# Shaping a minibinder for an Arboricoccus pini polyketide cyclase family protein

The surface covered by this binder lay where a helix of the target ran beside a group of loops and strands. It offered a hydrophobic patch, bordered by polar and charged side chains. The target was an Arboricoccus pini protein of the polyketide cyclase / dehydrase and lipid transport family, possibly a single domain of it, and the binder was a helical design of 65 residues.

Target sequence: MPRKLALGLMAAAFTFAMAAEADAADVRKRREYGSTPEQAWAVIKDFCSISTWHPGIKSCELSTKDGATVRTLTTQDGAKFVEQLVSADDKTTTLTYKILESPLPVQNYVSSIKVGWDDDGCEVVWTSKFDPKGASEADAIKAVTDVYTAGLKGLTRVLKQT

Starting binder: MTKEEFKKELDELFKAFVKEFEKNGGFTEESIKEAYEVYKEKMKENGVPPLPYFMFIVKLANFAD

All structures and outcomes here were computed from predicted interfaces, not measured.

The starting binder made contact mainly through its third helix. Its F54 sat among the target's H54, G56, T75, F81, L104 and V147, while its M55, V58 and N62 lay along the target helix. Binder Y53 and I57 rested by the target loop holding Q76 and D77, and the backbone of binder A61 and A64 hydrogen-bonded to target K153. Each candidate was made from the working design, meaning the best one up to that point.

Candidate 1. M55P, V58M and N62Y: a far worse binder, by prediction. Binder M55 had rested on target A143 and V147, V58 on target D146, V147 and A150, and N62 had hydrogen-bonded to the target helix's backbone. The candidate could not be placed reliably, leaving its new contacts unknown. Proline may have disturbed the binder's helix, or the larger side chains may have crowded the interface.

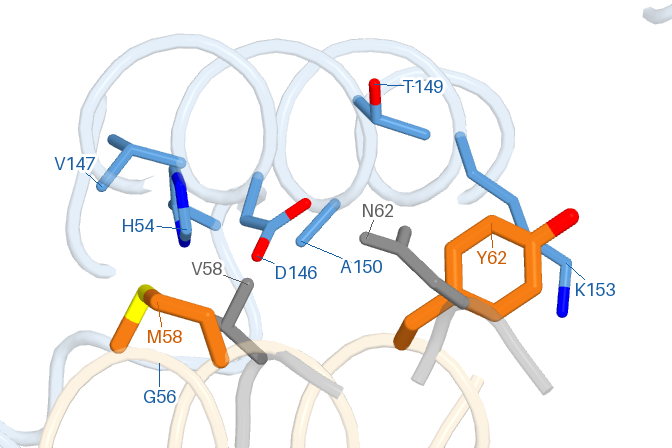
N62Y and V58M near target D146, V147, A150 and K153, with old side chains in gray, new ones in orange and target residues in blue. Only one of the repeated predictions is pictured each time, with dashes for its possible hydrogen bonds; the description keeps to bonds found in a majority of the models.

Candidate 2. Set against the working design, the F54H and A64I variant had far inferior predicted binding. Binder F54 had occupied the hydrophobic patch around target F81 and V147, whereas A64 had used only its backbone. No dependable arrangement emerged. A more polar ring plausibly suited that patch poorly, though the swaps were not separated.

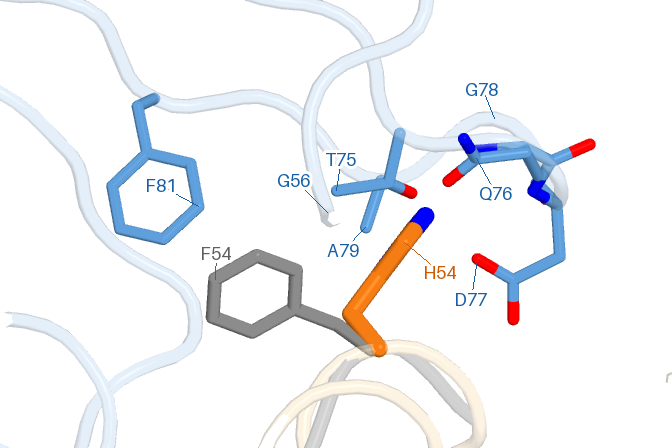
F54H, laid onto the earlier design's pose, near target G56, T75, Q76 and F81.

Candidate 3. Following K33Q and K59Q, predicted binding was enhanced. Neither lysine had held a steady contact, and binder Q33, in the second helix, made none either. Q59, on the third helix, gained a hydrogen bond to target D146. An amide donating to a carboxylate was the likeliest explanation, although K33Q may have contributed. Both swaps entered the working design.

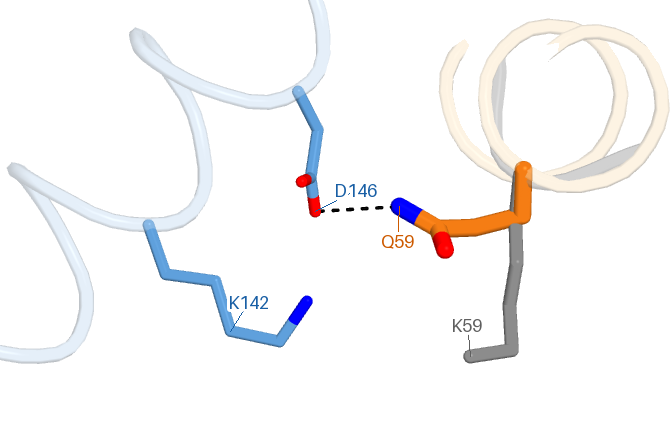
K59Q beside target K142 and D146.

Candidate 4. If Q59N and A64F went ahead, the working design was expected to remain the better binder. Asparagine, a carbon shorter than glutamine, only grazed target D146 and lost the hydrogen bond. Binder F64 kept the backbone bond to target K153. That suggested reach mattered at position 59, without ruling out a cost from the new ring.

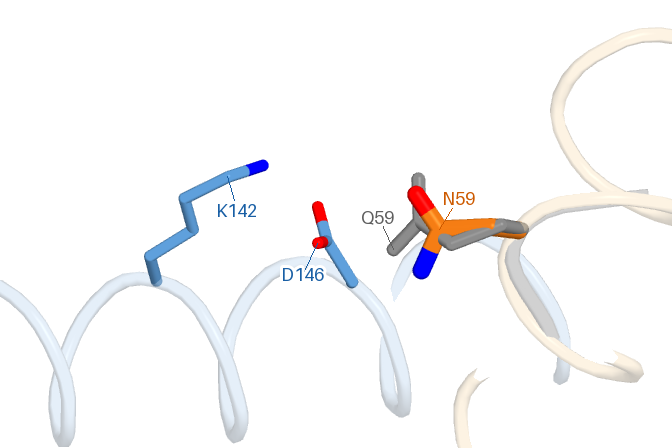
Q59N beside target K142 and D146.

Candidate 5. With Q59A, A61S and N62D, the candidate ranked far below the working design in predicted binding. Binder Q59 had bonded to target D146, A61 had touched target P55, and N62 had bonded to the backbone of target D146 and A150. The new placement was uncertain. Alanine cannot replace glutamine's bond, and aspartate would trade a hydrogen bond donor for a negative charge near target D146, so several causes were plausible.

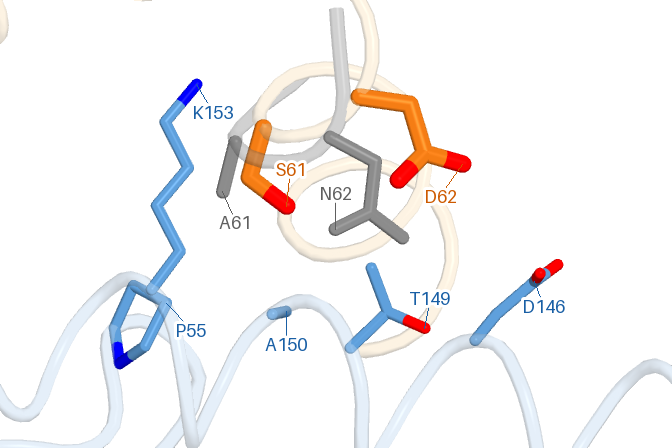
N62D and A61S with target P55, D146, T149, A150 and K153.

Candidate 6. F54I and N62Y: a much weaker binder in the model. In the working design, F54 lay against target T75, F81 and V147, and N62 fitted closely against target T149 and A150. No trustworthy complex was predicted. Isoleucine is hydrophobic but lacks a flat ring, and tyrosine is much bulkier than asparagine, so either may have been a poor fit.

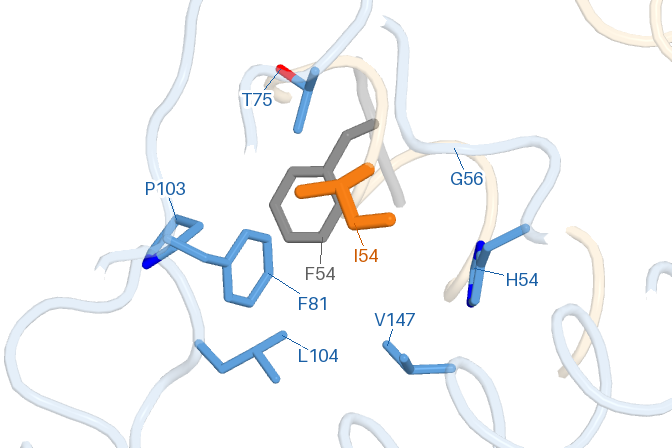
F54I among target T75, F81, L104 and V147.

Candidate 7. The I57H and F63Y variant was compared with the working design, and its computed binding was about the same. Binder I57 had leaned on target Q76, while H57 hydrogen-bonded to the backbone of target P55. Binder V58 lost contact with target A150, perhaps offsetting that gain. Either ring at position 63 only brushed target K153. The swaps were not kept.

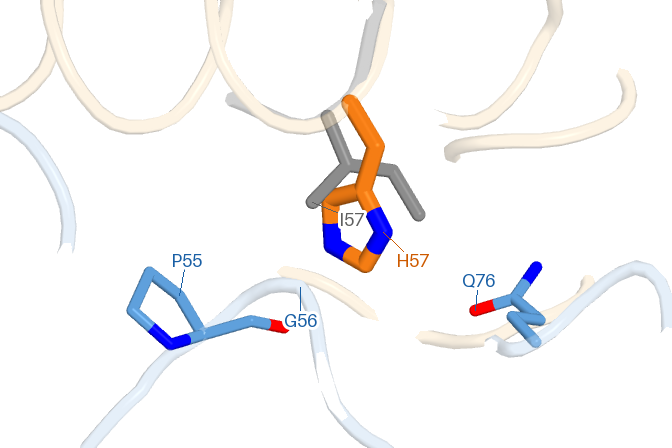
I57H beside target P55, G56 and Q76.

Candidate 8. After F21V, V58M and N62Y, predicted binding was sharply reduced. Binder F21, in the first helix, had no lasting target contact, but V58 and N62 had sat directly on the target helix. As in candidate 1, which shared the latter two swaps, no reliable placement was found. The repetition pointed toward excess bulk at one or both positions.

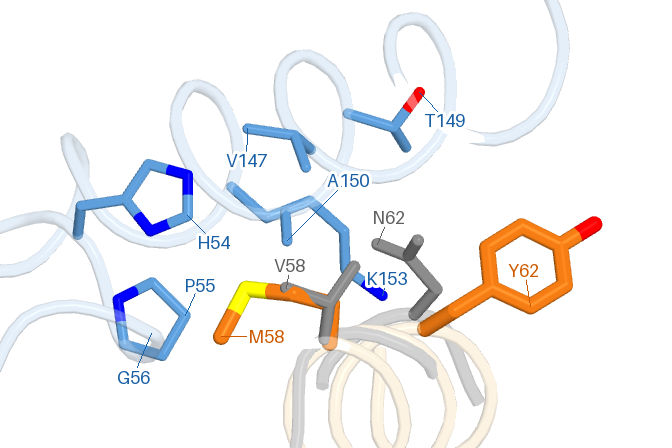
V58M and N62Y, laid onto the earlier design's pose, near target P55, V147, A150 and K153.

Candidate 9. Had Y53R and I57R been adopted, they would have given a weaker predicted binder than the working design. Both arginines formed salt bridges with target D77, and R57 still touched target Q76. However, position 53 lost the tyrosine's contact with that glutamine, and binder V58 came off target A150. Exposed salt bridges compete with water, and these apparently did not repay the lost packing.

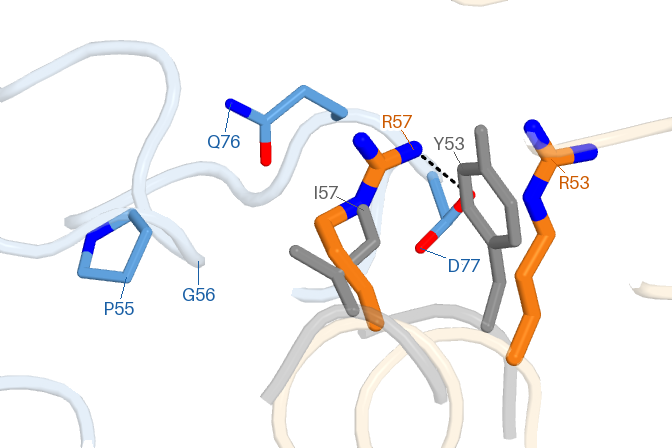
I57R and Y53R with target P55, G56, Q76 and D77.

Candidate 10. With Y53N, V58K and A61V, the binder was predicted to rank far below the working design. Its Y53 had covered target Q76 and D77, its V58 had met target V147, and its A61 had tucked against target P55. The new contacts could not be established. Burying a lysine was one plausible cost, alongside a lost ring and extra bulk at 61.

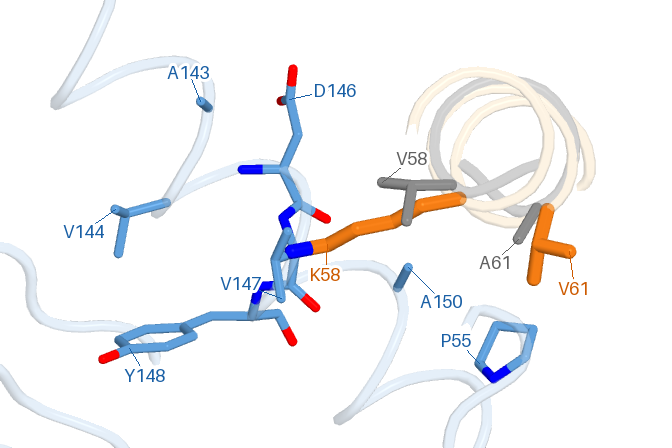
V58K and A61V, laid onto the earlier design's pose, near target P55, D146, V147 and A150.

Candidate 11. Y53F, I57G and A64V: a far poorer predicted binder. Binder Y53 and I57 had both rested on target Q76, and the A64 backbone had bonded to target K153. Glycine removes a side chain and tends to loosen helices, making it a reasonable suspect, but there was no credible complex to check this against.

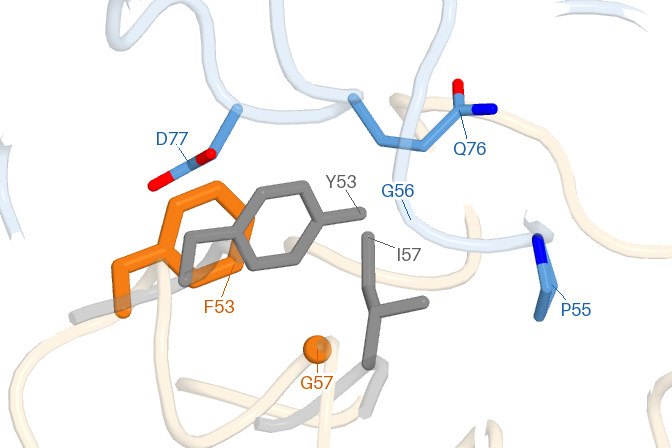
Y53F and I57G beside target P55, G56, Q76 and D77.

Candidate 12. When the Y53L, F54S and N62K variant was set against the working design, its modelled binding was greatly inferior. The swaps removed the rings that had met target D77 and F81, along with the amide that had bonded to the target helix. The binder's position was unresolved. Small, polar serine probably left the hydrophobic patch poorly covered, though any of the swaps could have hurt.

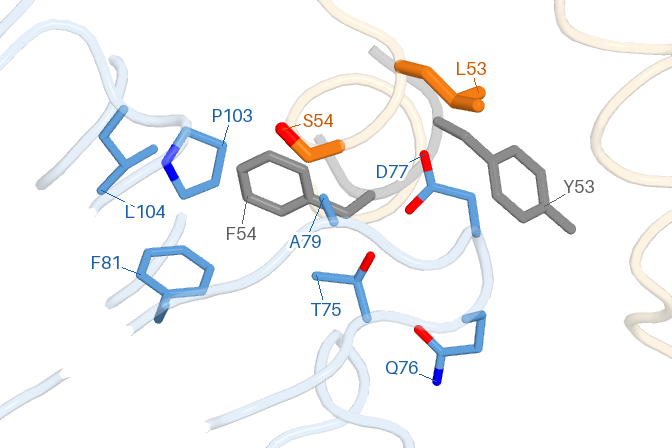
F54S and Y53L near target T75, Q76, D77, F81 and L104.

Candidate 13. Following Y53K and V58N, computed binding fell steeply. The tyrosine had lain on target Q76 and D77, and the valine on target D146, V147 and A150. Their replacements could not be placed with confidence. Lysine might have paired with target D77, but losing the ring or putting an amide against nonpolar surface may have cost more.

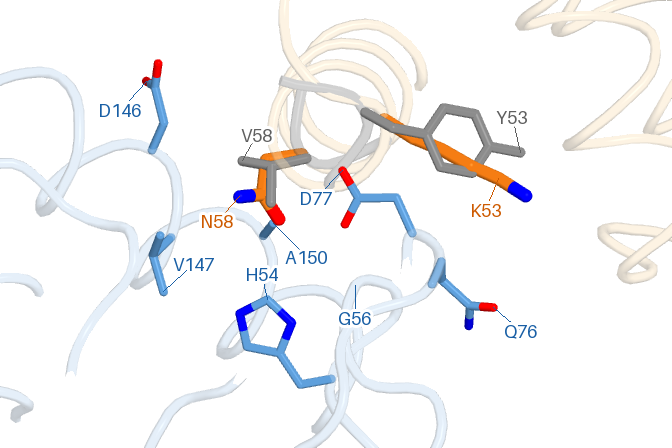
V58N and Y53K with target Q76, D77, D146, V147 and A150.

Candidate 14. If E20D, E29D and P52S went ahead, the working design was predicted to be outperformed. These binder positions sat in the first helix, the second helix and the loop before the third, and none touched the target steadily before or after. The contacts did not explain the gain. All three swaps were carried into the working design.

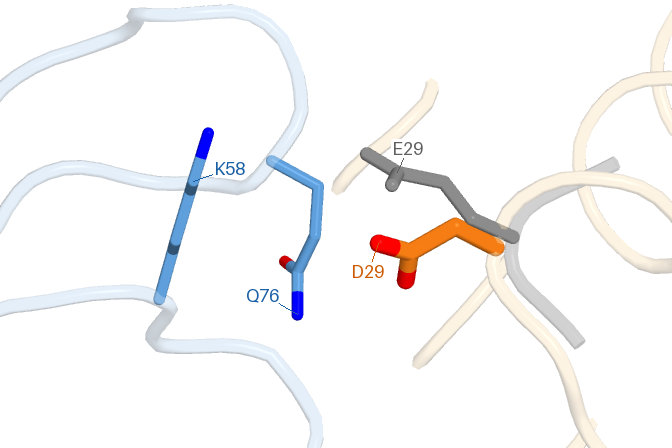
E29D with target K58 and Q76.

Candidate 15. With F17L, K42F and F63H, the candidate ranked alongside the new working design in predicted binding. Binder positions 17 and 42, in the first and second helices, had no stable target contact in either form. Histidine at 63 skimmed target K153 just as phenylalanine had. The swaps were set aside.

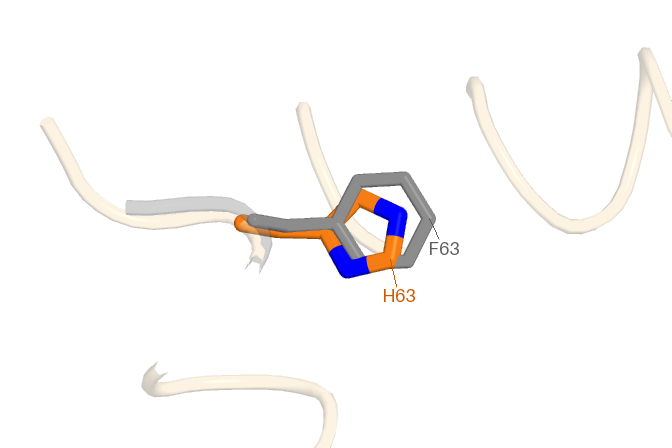
F63H, with no target residue close enough to be drawn.

Candidate 16. Y53N, M55I and I57K: a much worse binder, as computed. Binder Y53 and I57 had covered the target's Q76 loop, and M55 had lain across target A143 and V147. The model offered no firm placement. Polar replacements may have weakened packing on the loop, or branched isoleucine may have fitted less well than flexible methionine.

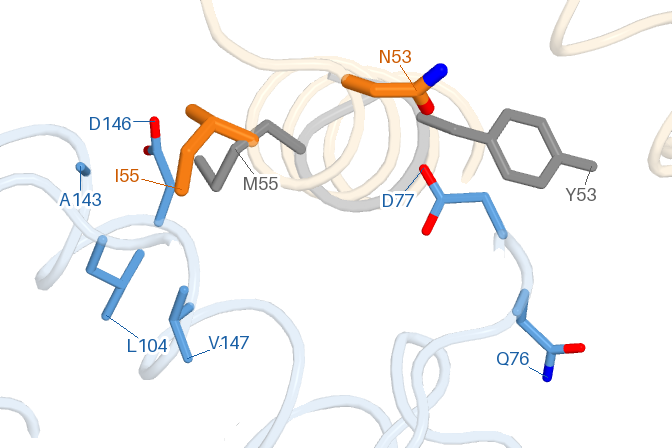
M55I and Y53N near target Q76, D77, A143 and V147.

Candidate 17. The F21I and K42F variant was weighed against the working design, and its predicted binding was essentially indistinguishable. Neither binder position engaged the target steadily, before or after, which was consistent with the lack of effect. The working design stayed as it was.

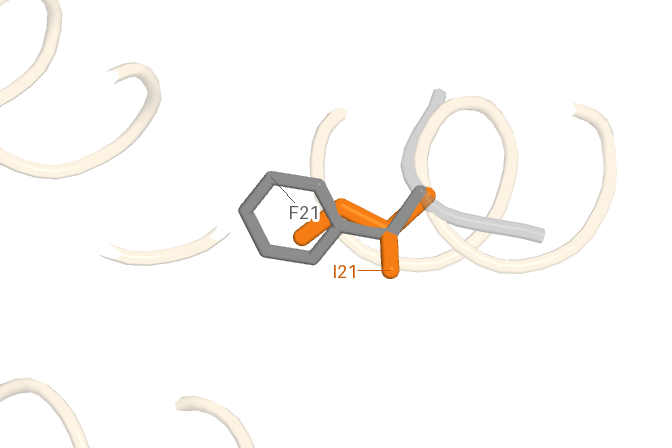
F21I, with no target residue near enough to be shown.

The best design overall was candidate 14, which carried E20D, E29D, K33Q, P52S and K59Q. It ranked above the start in predicted binding, and its interface was modelled with confidence.

Final binder: MTKEEFKKELDELFKAFVKDFEKNGGFTDESIQEAYEVYKEKMKENGVPPLSYFMFIVQLANFAD

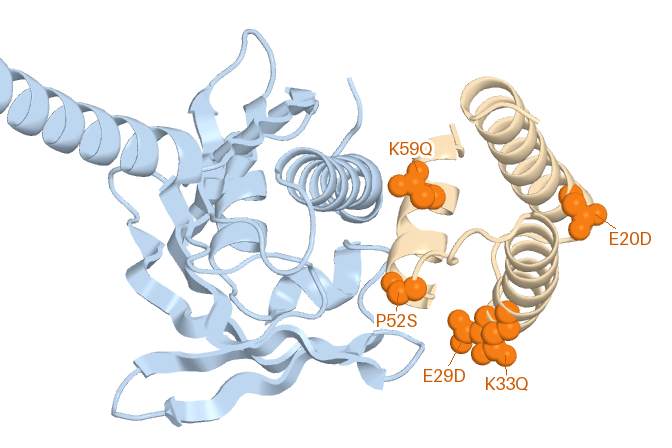
The whole final complex, with the target in pale blue, the binder in pale orange and side chains that differ from the start as orange spheres.

For this target, the predictions favored a binder helix with a hydrophobic center and neutral hydrogen-bonding groups beside it. The center was binder F54 against target T75, F81 and V147, with flexible M55 and compact V58 on the target helix. Binder Y53 and I57 covered the target's Q76 loop, where histidine at 57 was also tolerated. Glutamine at binder position 59 reached target D146, asparagine at 62 bonded to the target's backbone, and small A61 fitted against target P55, while the binder's backbone at 61, 62 and 64 held target K153.

The predictions disfavored every candidate that replaced binder Y53, F54, M55, V58, A61, N62 or A64, although those swaps always came in combinations, so their separate costs remained unknown. They also argued against shortening binder Q59, adding bulk against the target helix, or trading packing for salt bridges to target D77. There was more freedom at binder position 63 and away from the interface.